Client: The target is the acetolactate synthase small subunit from Gammaproteobacteria.

Target sequence: MRRILSVLLENESGALSRVIGLFSQRGYNIESLTVAPTDDPTLSRMTIQTVGDEKVLEQIEKQLHKLVDVLRVSELGQGAHVRGKSCW

Starting nanobody: QVQLVESGGGLVQAGGSLRLSCAASGSIGRILLMGWYRQAPGKQRELVATIDSDGRTNYADSVKGRFTISRDNAKNTVYLQMNSLKPEDTAVYYCRHWILRGGIVNRYWGQGTQVTVSS

Here is the predicted structure of the unmutated complex.
């Protein structure tokens, strides 16, 4: 099942690399990755499209929160217009 | 666009060493992660080693202590020093780069270089 994670992280050298490294090391699926600025110039938002069930997604979120530069992880489309329609 | 060119593969006897290189060229943005993967005949492609923009490394258990990944940021090049080679290391080795450009993280593969370790 395709899932979309929004990761808020500090604009530190290597922060983005550590997220990508985590996915590569653990073999988590990555369909796409984008990075956008936020209103706070010290923060970036990484949007990750992945495929997995609820248990895999919980594991991904748990591992992401272990990274010191990761401030917040949210799944998009929870309780709102389904972001999954963008997949079509 | 980005092209990855591997070199350094070949035939070597068990116990020997090889050094692989992978140079990135083209419209290069910010390189976030570089790595080496390998695929042996009849097997799935597997991760061998990665190195991030801070120089942090990760290795597959099967190569720890024998292989060393390194990078030269000025040349956008990643290296894999392979020591104490075993016949089990025989595979096509592929370079991969993860590159941020224009808000998109793109993933690129090299063409692969054959490593053959004879007993």
């Amino acid at each position: 099942m395709r899932r979309i994670l929004s990761v808020l992280l500090e604009n530190e050298s290597g922060a983005l690399s550590r997220v990508i490294g985590l996915f590569s090391q653990r073999g988590y699926n990555i369909e796409s990755l984008t990075v956008a600025p936020t209103d706070d110039p010290t923060l970036s938002r990484m949007t990750i499209q992945t495929v997995g069930d609820e248990k895999v997604l919980e594991q991904i979120e748990k591992q992401l929160h272990k990274l010191v530069d990761v401030l917040r992880v949210s799944e998009l489309g929870q309780g709102a217009h389904v972001r999954g329609k963008s997949c079509w | 666009q980005v092209q990855l060119v591997e070199s350094g593969g070949g035939l070597v006897q068990a116990g020997g060493s090889l050094r692989l290189s992978c140079a990135a060229s083209g419209s290069i943005g910010r390189i976030l992660l570089m790595g080496w993967y390998r695929q042996a005949p009849g097997k799935q492609r597997e991760l061998v080693a990665t190195i991030d923009s801070d120089g942090r490394t990760n290795y597959a258990d099967s190569v720890k202590g024998r292989f060393t990944i390194s990078r030269d940021n000025a040349k956008n090049t990643v290296y894999l020093q392979m020591n104490s080679l075993k016949p089990e290391d025989t595979a096509v080795y592929y370079c991969r780069h993860w590159i941020l450009r224009g808000g998109i993280v793109n993933r690129y593969w090299g063409q692969g270089t054959q490593v053959t370790v004879s007993s």

Consultant: Every structure and binding outcome here is a prediction from modeling, not a measurement.

Client: Numbering sequentially along the nanobody, what does L33D+R56N+R101L do?

Consultant: Predicted binding is greatly reduced, with no reliable pose. Binder L33, in CDR1, normally rests on target I20 and G21, where a short, charged aspartate may fit poorly. Binder R56 touches target R18 despite their like charges, while R101 has no steady partner.

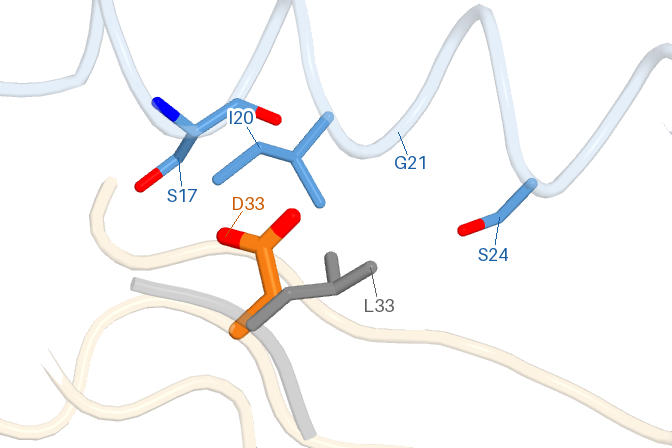
L33D overlaid on the earlier pose near target I20 and G21, with the old side chain gray, the new one orange and target residues blue. The close-ups each come from a single predicted structure, whose polar contacts are dashed; the description keeps to bonds found in a majority of the models.

Client: And R30K+D54P+G103K?

Consultant: The calculation strongly disfavors it and cannot place it confidently. Binder R30 only grazes the target, but proline cannot keep D54's salt bridge to target R18. Lysine also replaces a flexible CDR3 glycine whose backbone bonds to target V35.

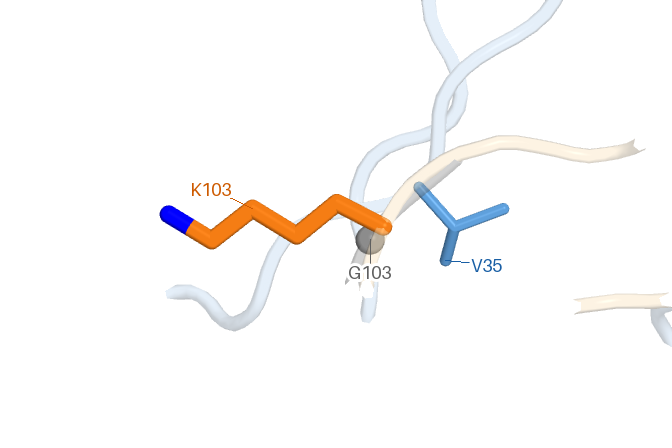
G103K beside target V35.

Client: What about S53R+W98Y+G103Y?

Consultant: It is predicted to bind more weakly. Binder Y98 retains tryptophan's contacts with target I20 and I30, and Y103 keeps the backbone bond while lying against target V35 and P37. R53 touches target S17 but loses serine's hydrogen bond, a possible cost.

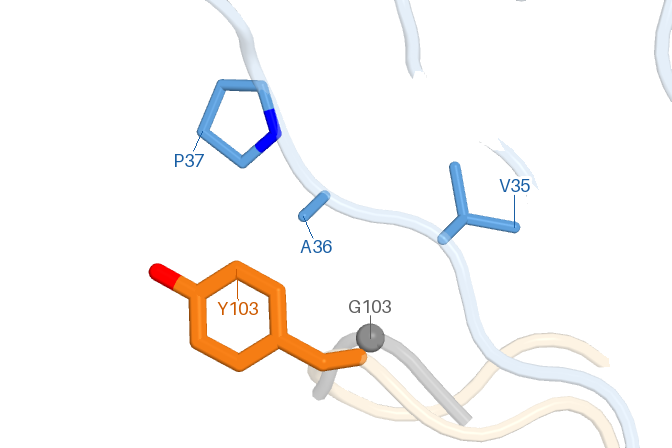
G103Y beside target V35, A36 and P37.

Client: How does R56S+L100Y fare?

Consultant: It is far inferior by the score, and its pose is uncertain. Removing the like charge near target R18 sounds helpful, but this candidate also trades the CDR3 leucine against target V35 for a bulkier ring. Either mutation could be responsible.

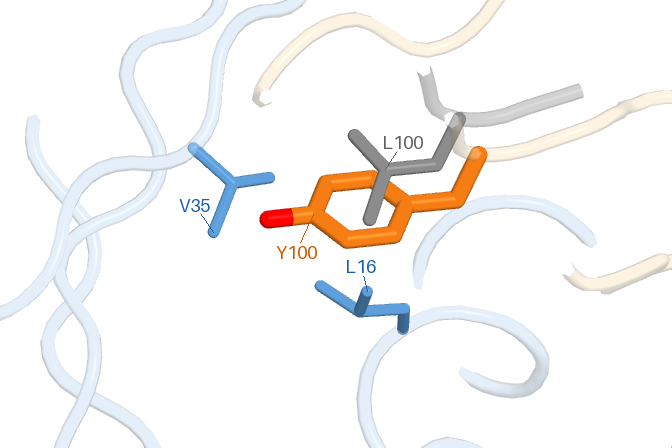
L100Y near target L16 and V35.

Client: What happens with L33E+G55D+I104T?

Consultant: Predicted binding is essentially unchanged, so the start remains the best design so far. Binder E33 still touches target I20 and hydrogen-bonds to S24, while D55 and T104 make little or no contact. Binder R107 loses its bonds to the backbone of target I30 and E31, perhaps offsetting the gain.

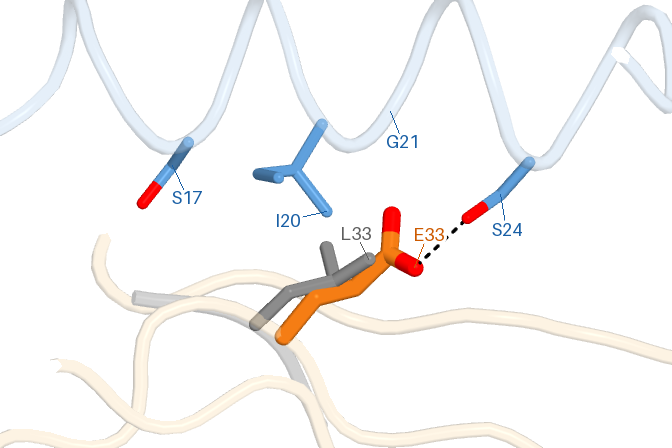
L33E among target S17, I20, G21 and S24.

Client: And L100K+G103D+V105I?

Consultant: These are predicted to weaken binding sharply, leaving no dependable pose. In the start, binder G103 and V105 pair backbone to backbone with the target strand at V35 and L33, and L100 leans on V35. Charges may be unwelcome on that nonpolar surface.

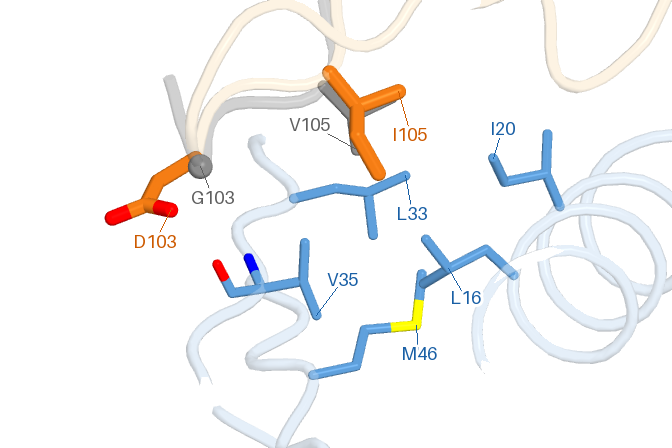
V105I and G103D near target L33, V35 and M46.

Client: What about R56V+L100R?

Consultant: Predicted binding falls steeply, and the placement is unreliable. Valine is much shorter than the binder arginine that reaches target R18, and a charge replaces the leucine beside target V35. Their effects cannot be separated.

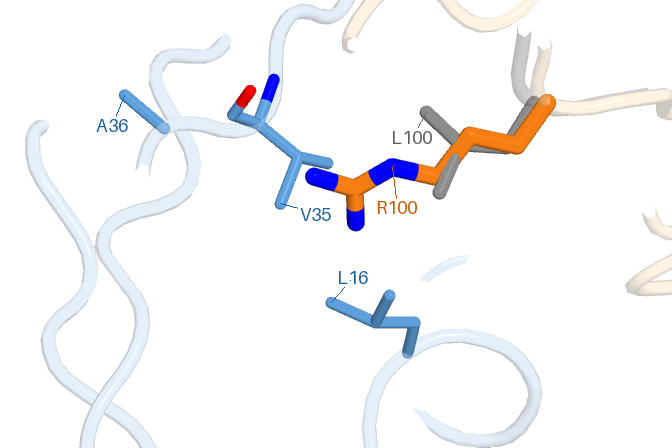
L100R overlaid on the earlier pose near target L16 and V35.

Client: How about L33I+R56S+G103S?

Consultant: It is heavily disfavored by the calculation, with no trustworthy pose. Isoleucine stays nonpolar but branches closer to the backbone than the leucine facing target I20. The serines replace the binder's contact with target R18 and its strand-pairing glycine. The cause is unclear.

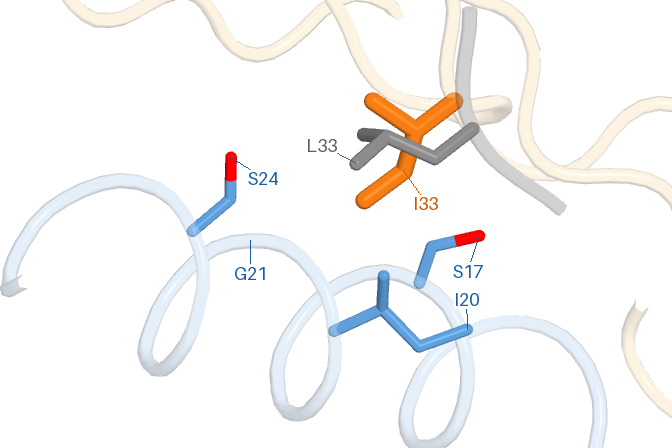
L33I near target I20 and G21.

Client: And L32I+V105A?

Consultant: The score is about level, so neither is kept. Binder I32 still covers target L16 and I20, and touches S17 without leucine's backbone bond. A105 preserves the backbone pairing and contact with target L33, suggesting that a full valine is not essential.

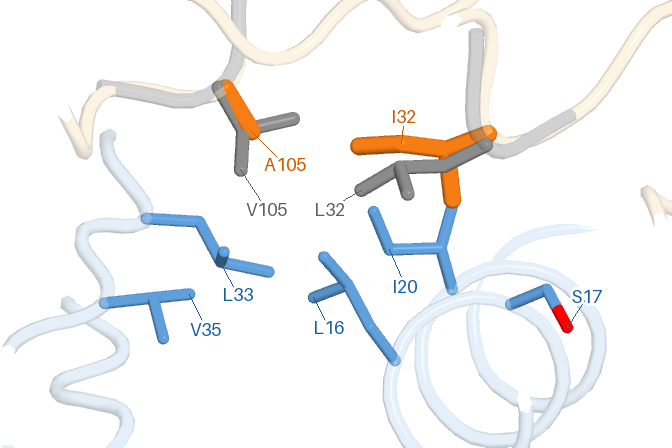
L32I and V105A with target L16, S17, I20, L33 and V35.

Client: What does L33E+G55D+R107H do?

Consultant: It is predicted to bind more tightly and becomes the best design so far. Binder E33 touches target I20 and bonds to S24, as W98 now does too. D55 has no steady partner, and H107 gives up arginine's contacts with target I30 and E31. L33E+G55D is neutral alongside I104T, so adding R107H or keeping I104 may matter, though the contacts do not settle why.

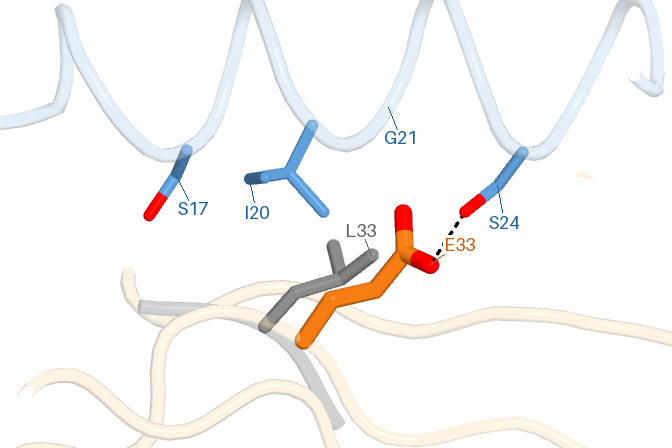
L33E among target S17, I20, G21 and S24.

Client: From there, what about L32M+N58S?

Consultant: Predicted binding is much reduced, with no clear pose. Methionine is longer and more flexible than the binder leucine on target L16 and I20, and serine may fall short of target Q25, which N58 touches.

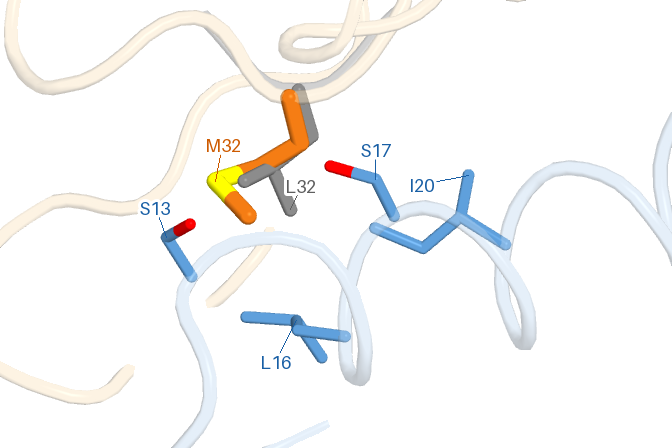
L32M near target L16, S17 and I20.

Client: And E33Y+D54Q+V105P?

Consultant: This candidate is far inferior by the score and cannot be placed reliably. Tyrosine replaces the binder glutamate bonded to target S24, and glutamine lacks the charge for a salt bridge to R18. Proline has no backbone NH, which could disrupt pairing with target L33.

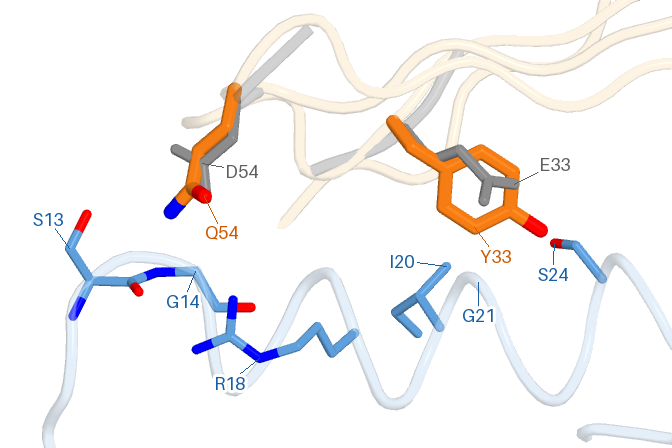
E33Y and D54Q overlaid on the earlier pose near target R18, I20 and S24.

Client: How does L32W+N58S+L100R fare?

Consultant: It is predicted to bind far more weakly, in an uncertain orientation. Tryptophan may crowd target L16 and I20, while arginine brings charge where binder L100 just brushes L16. The shortened side chain facing target Q25 could also contribute.

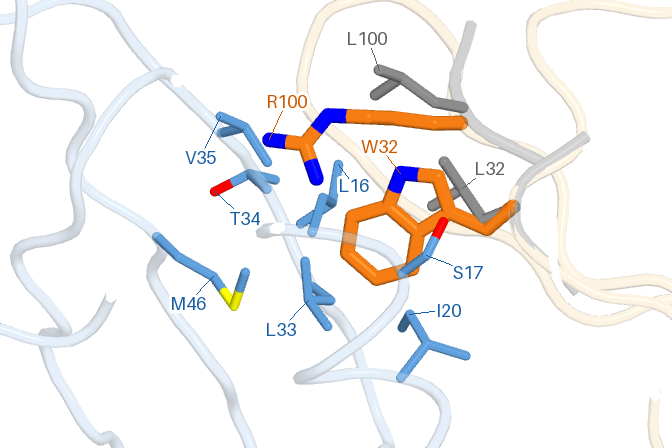
L32W and L100R overlaid on the earlier pose near target L16, I20 and V35.

Client: What about R30S+E33S?

Consultant: The calculation disfavors it by a wide margin and finds no convincing pose. Binder R30 only skims target G14, but E33 touches I20 and bonds to S24. Serine may be too short to do both, although R30S could share the blame.

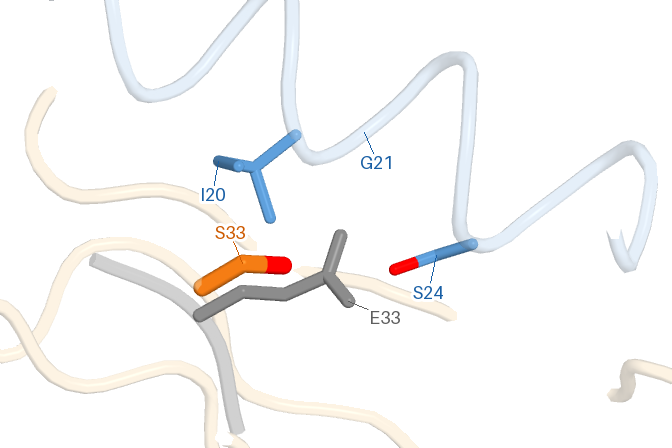
E33S near target I20, G21 and S24.

Client: And D52L+S53N?

Consultant: Predicted binding is improved, and both CDR2 mutations join the best design so far. Binder L52 extends aspartate's contact with target S17 to R18. N53 keeps a hydrogen bond to S17, adds backbone bonding and nestles against it. Binder R96 also replaces W98 as a partner of target S24. A closer fit along this helix plausibly helps, though neither mutation is isolated.

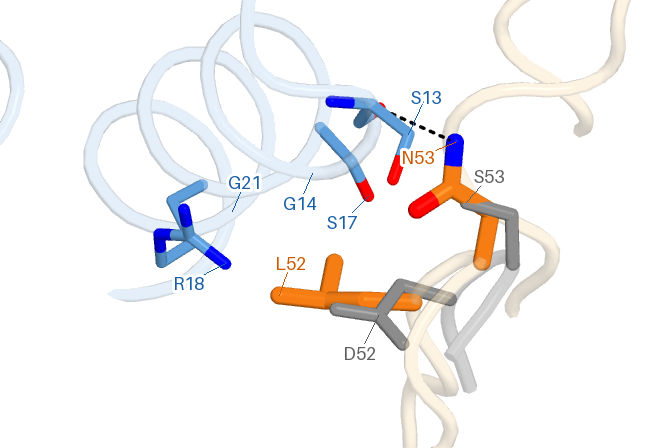
S53N and D52L near target S13, S17 and R18.

Client: What happens with E33L+T50Q+H107T?

Consultant: It is superior by the score, and all three are carried forward. The binder's restored L33 touches target I20 but gives up the S24 bond, as does R96. Q50, longer than the threonine that had no steady contact, bonds to target S24 and the G21 backbone. T107 stays unengaged, while binder R30 and N53 gain contact with target S13. Glutamine may take over the polar role, leaving leucine the nonpolar one.

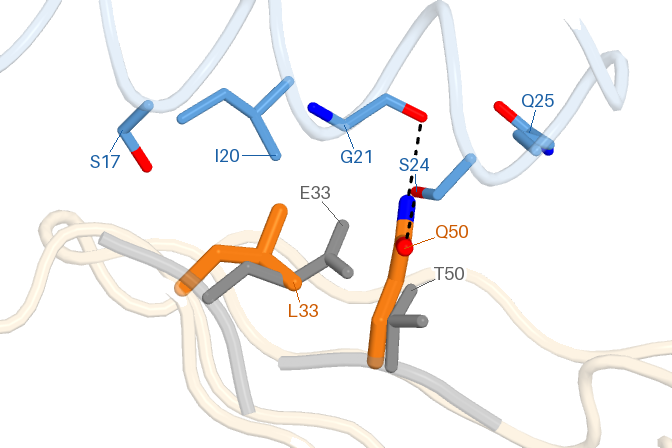
E33L and T50Q near target I20, G21 and S24.

Client: And R30K+L32R+L100Y?

Consultant: Together they are predicted to weaken binding greatly. Binder K30 loses target S13. R32 bonds to S13 and still touches L16, but abandons S17 and I20. Y100 bonds to target E12 and presses on L16 and V35, where leucine made only light contact. Those gains apparently cannot offset the losses, perhaps chiefly leucine's cover over I20.

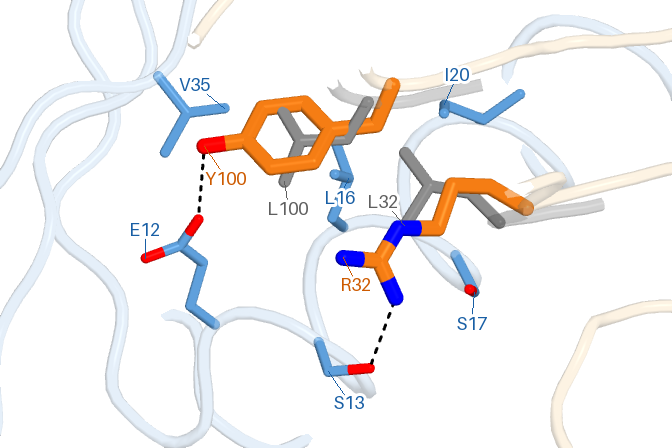
L32R and L100Y among target E12, S13, L16, I20 and V35.

Client: What about R56Y+G103Y?

Consultant: Predicted binding is reduced. Binder Y56 removes the like charge near target R18 but finds no steady partner. Y103 keeps glycine's backbone bond and adds contact with target V35 and P37. Meanwhile, binder N53 loses hydrogen bonds to target S13 and S17, and L32 loses some contact with S17, which may explain the decline.

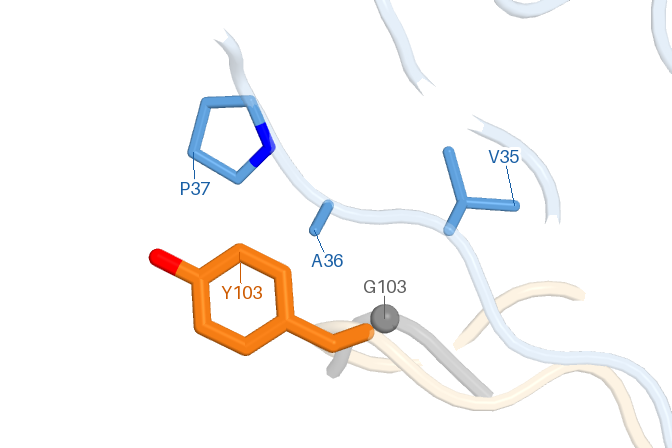
G103Y beside target V35, A36 and P37.

Client: Which design is best overall?

Consultant: The candidate from E33L+T50Q+H107T, which has a confidently modeled interface and is predicted to bind far more tightly than the start. Its net mutations are T50Q+D52L+S53N+G55D+R107T.

Final sequence: QVQLVESGGGLVQAGGSLRLSCAASGSIGRILLMGWYRQAPGKQRELVAQILNDDRTNYADSVKGRFTISRDNAKNTVYLQMNSLKPEDTAVYYCRHWILRGGIVNTYWGQGTQVTVSS

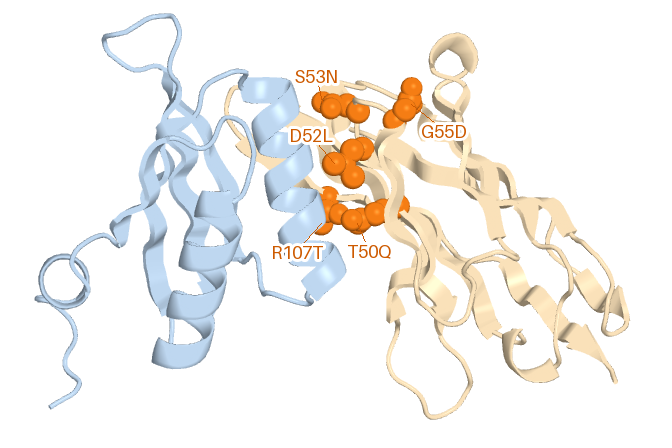
The final complex, with the target pale blue, the binder pale orange and side chains that differ from the start as orange spheres.

Client: What does this target want from a binder?

Consultant: The predictions favor nonpolar cover on its helix, flanked by hydrogen bonds. Binder L32, L33 and W98 cover target I20, with L32 also on L16 and W98 on I30. Binder Q50 supplies an amide for target G21 and S24, N53 another for S13 and S17, and L52 lies against S17 and R18. Acidic D54 pairs with target R18, while N58 touches Q25. On the target strand, the predictions favor backbone pairing through binder G103 and a small nonpolar residue at 105.

They disfavor candidates with bulky or charged residues at binder 32 or 100, proline at 105, or no acid at 54. Every candidate replacing binder R56 or G103 also scores worse, so removing an apparent repulsion or adding contacts is no guarantee. Because the mutations come in groups, these preferences remain inferences.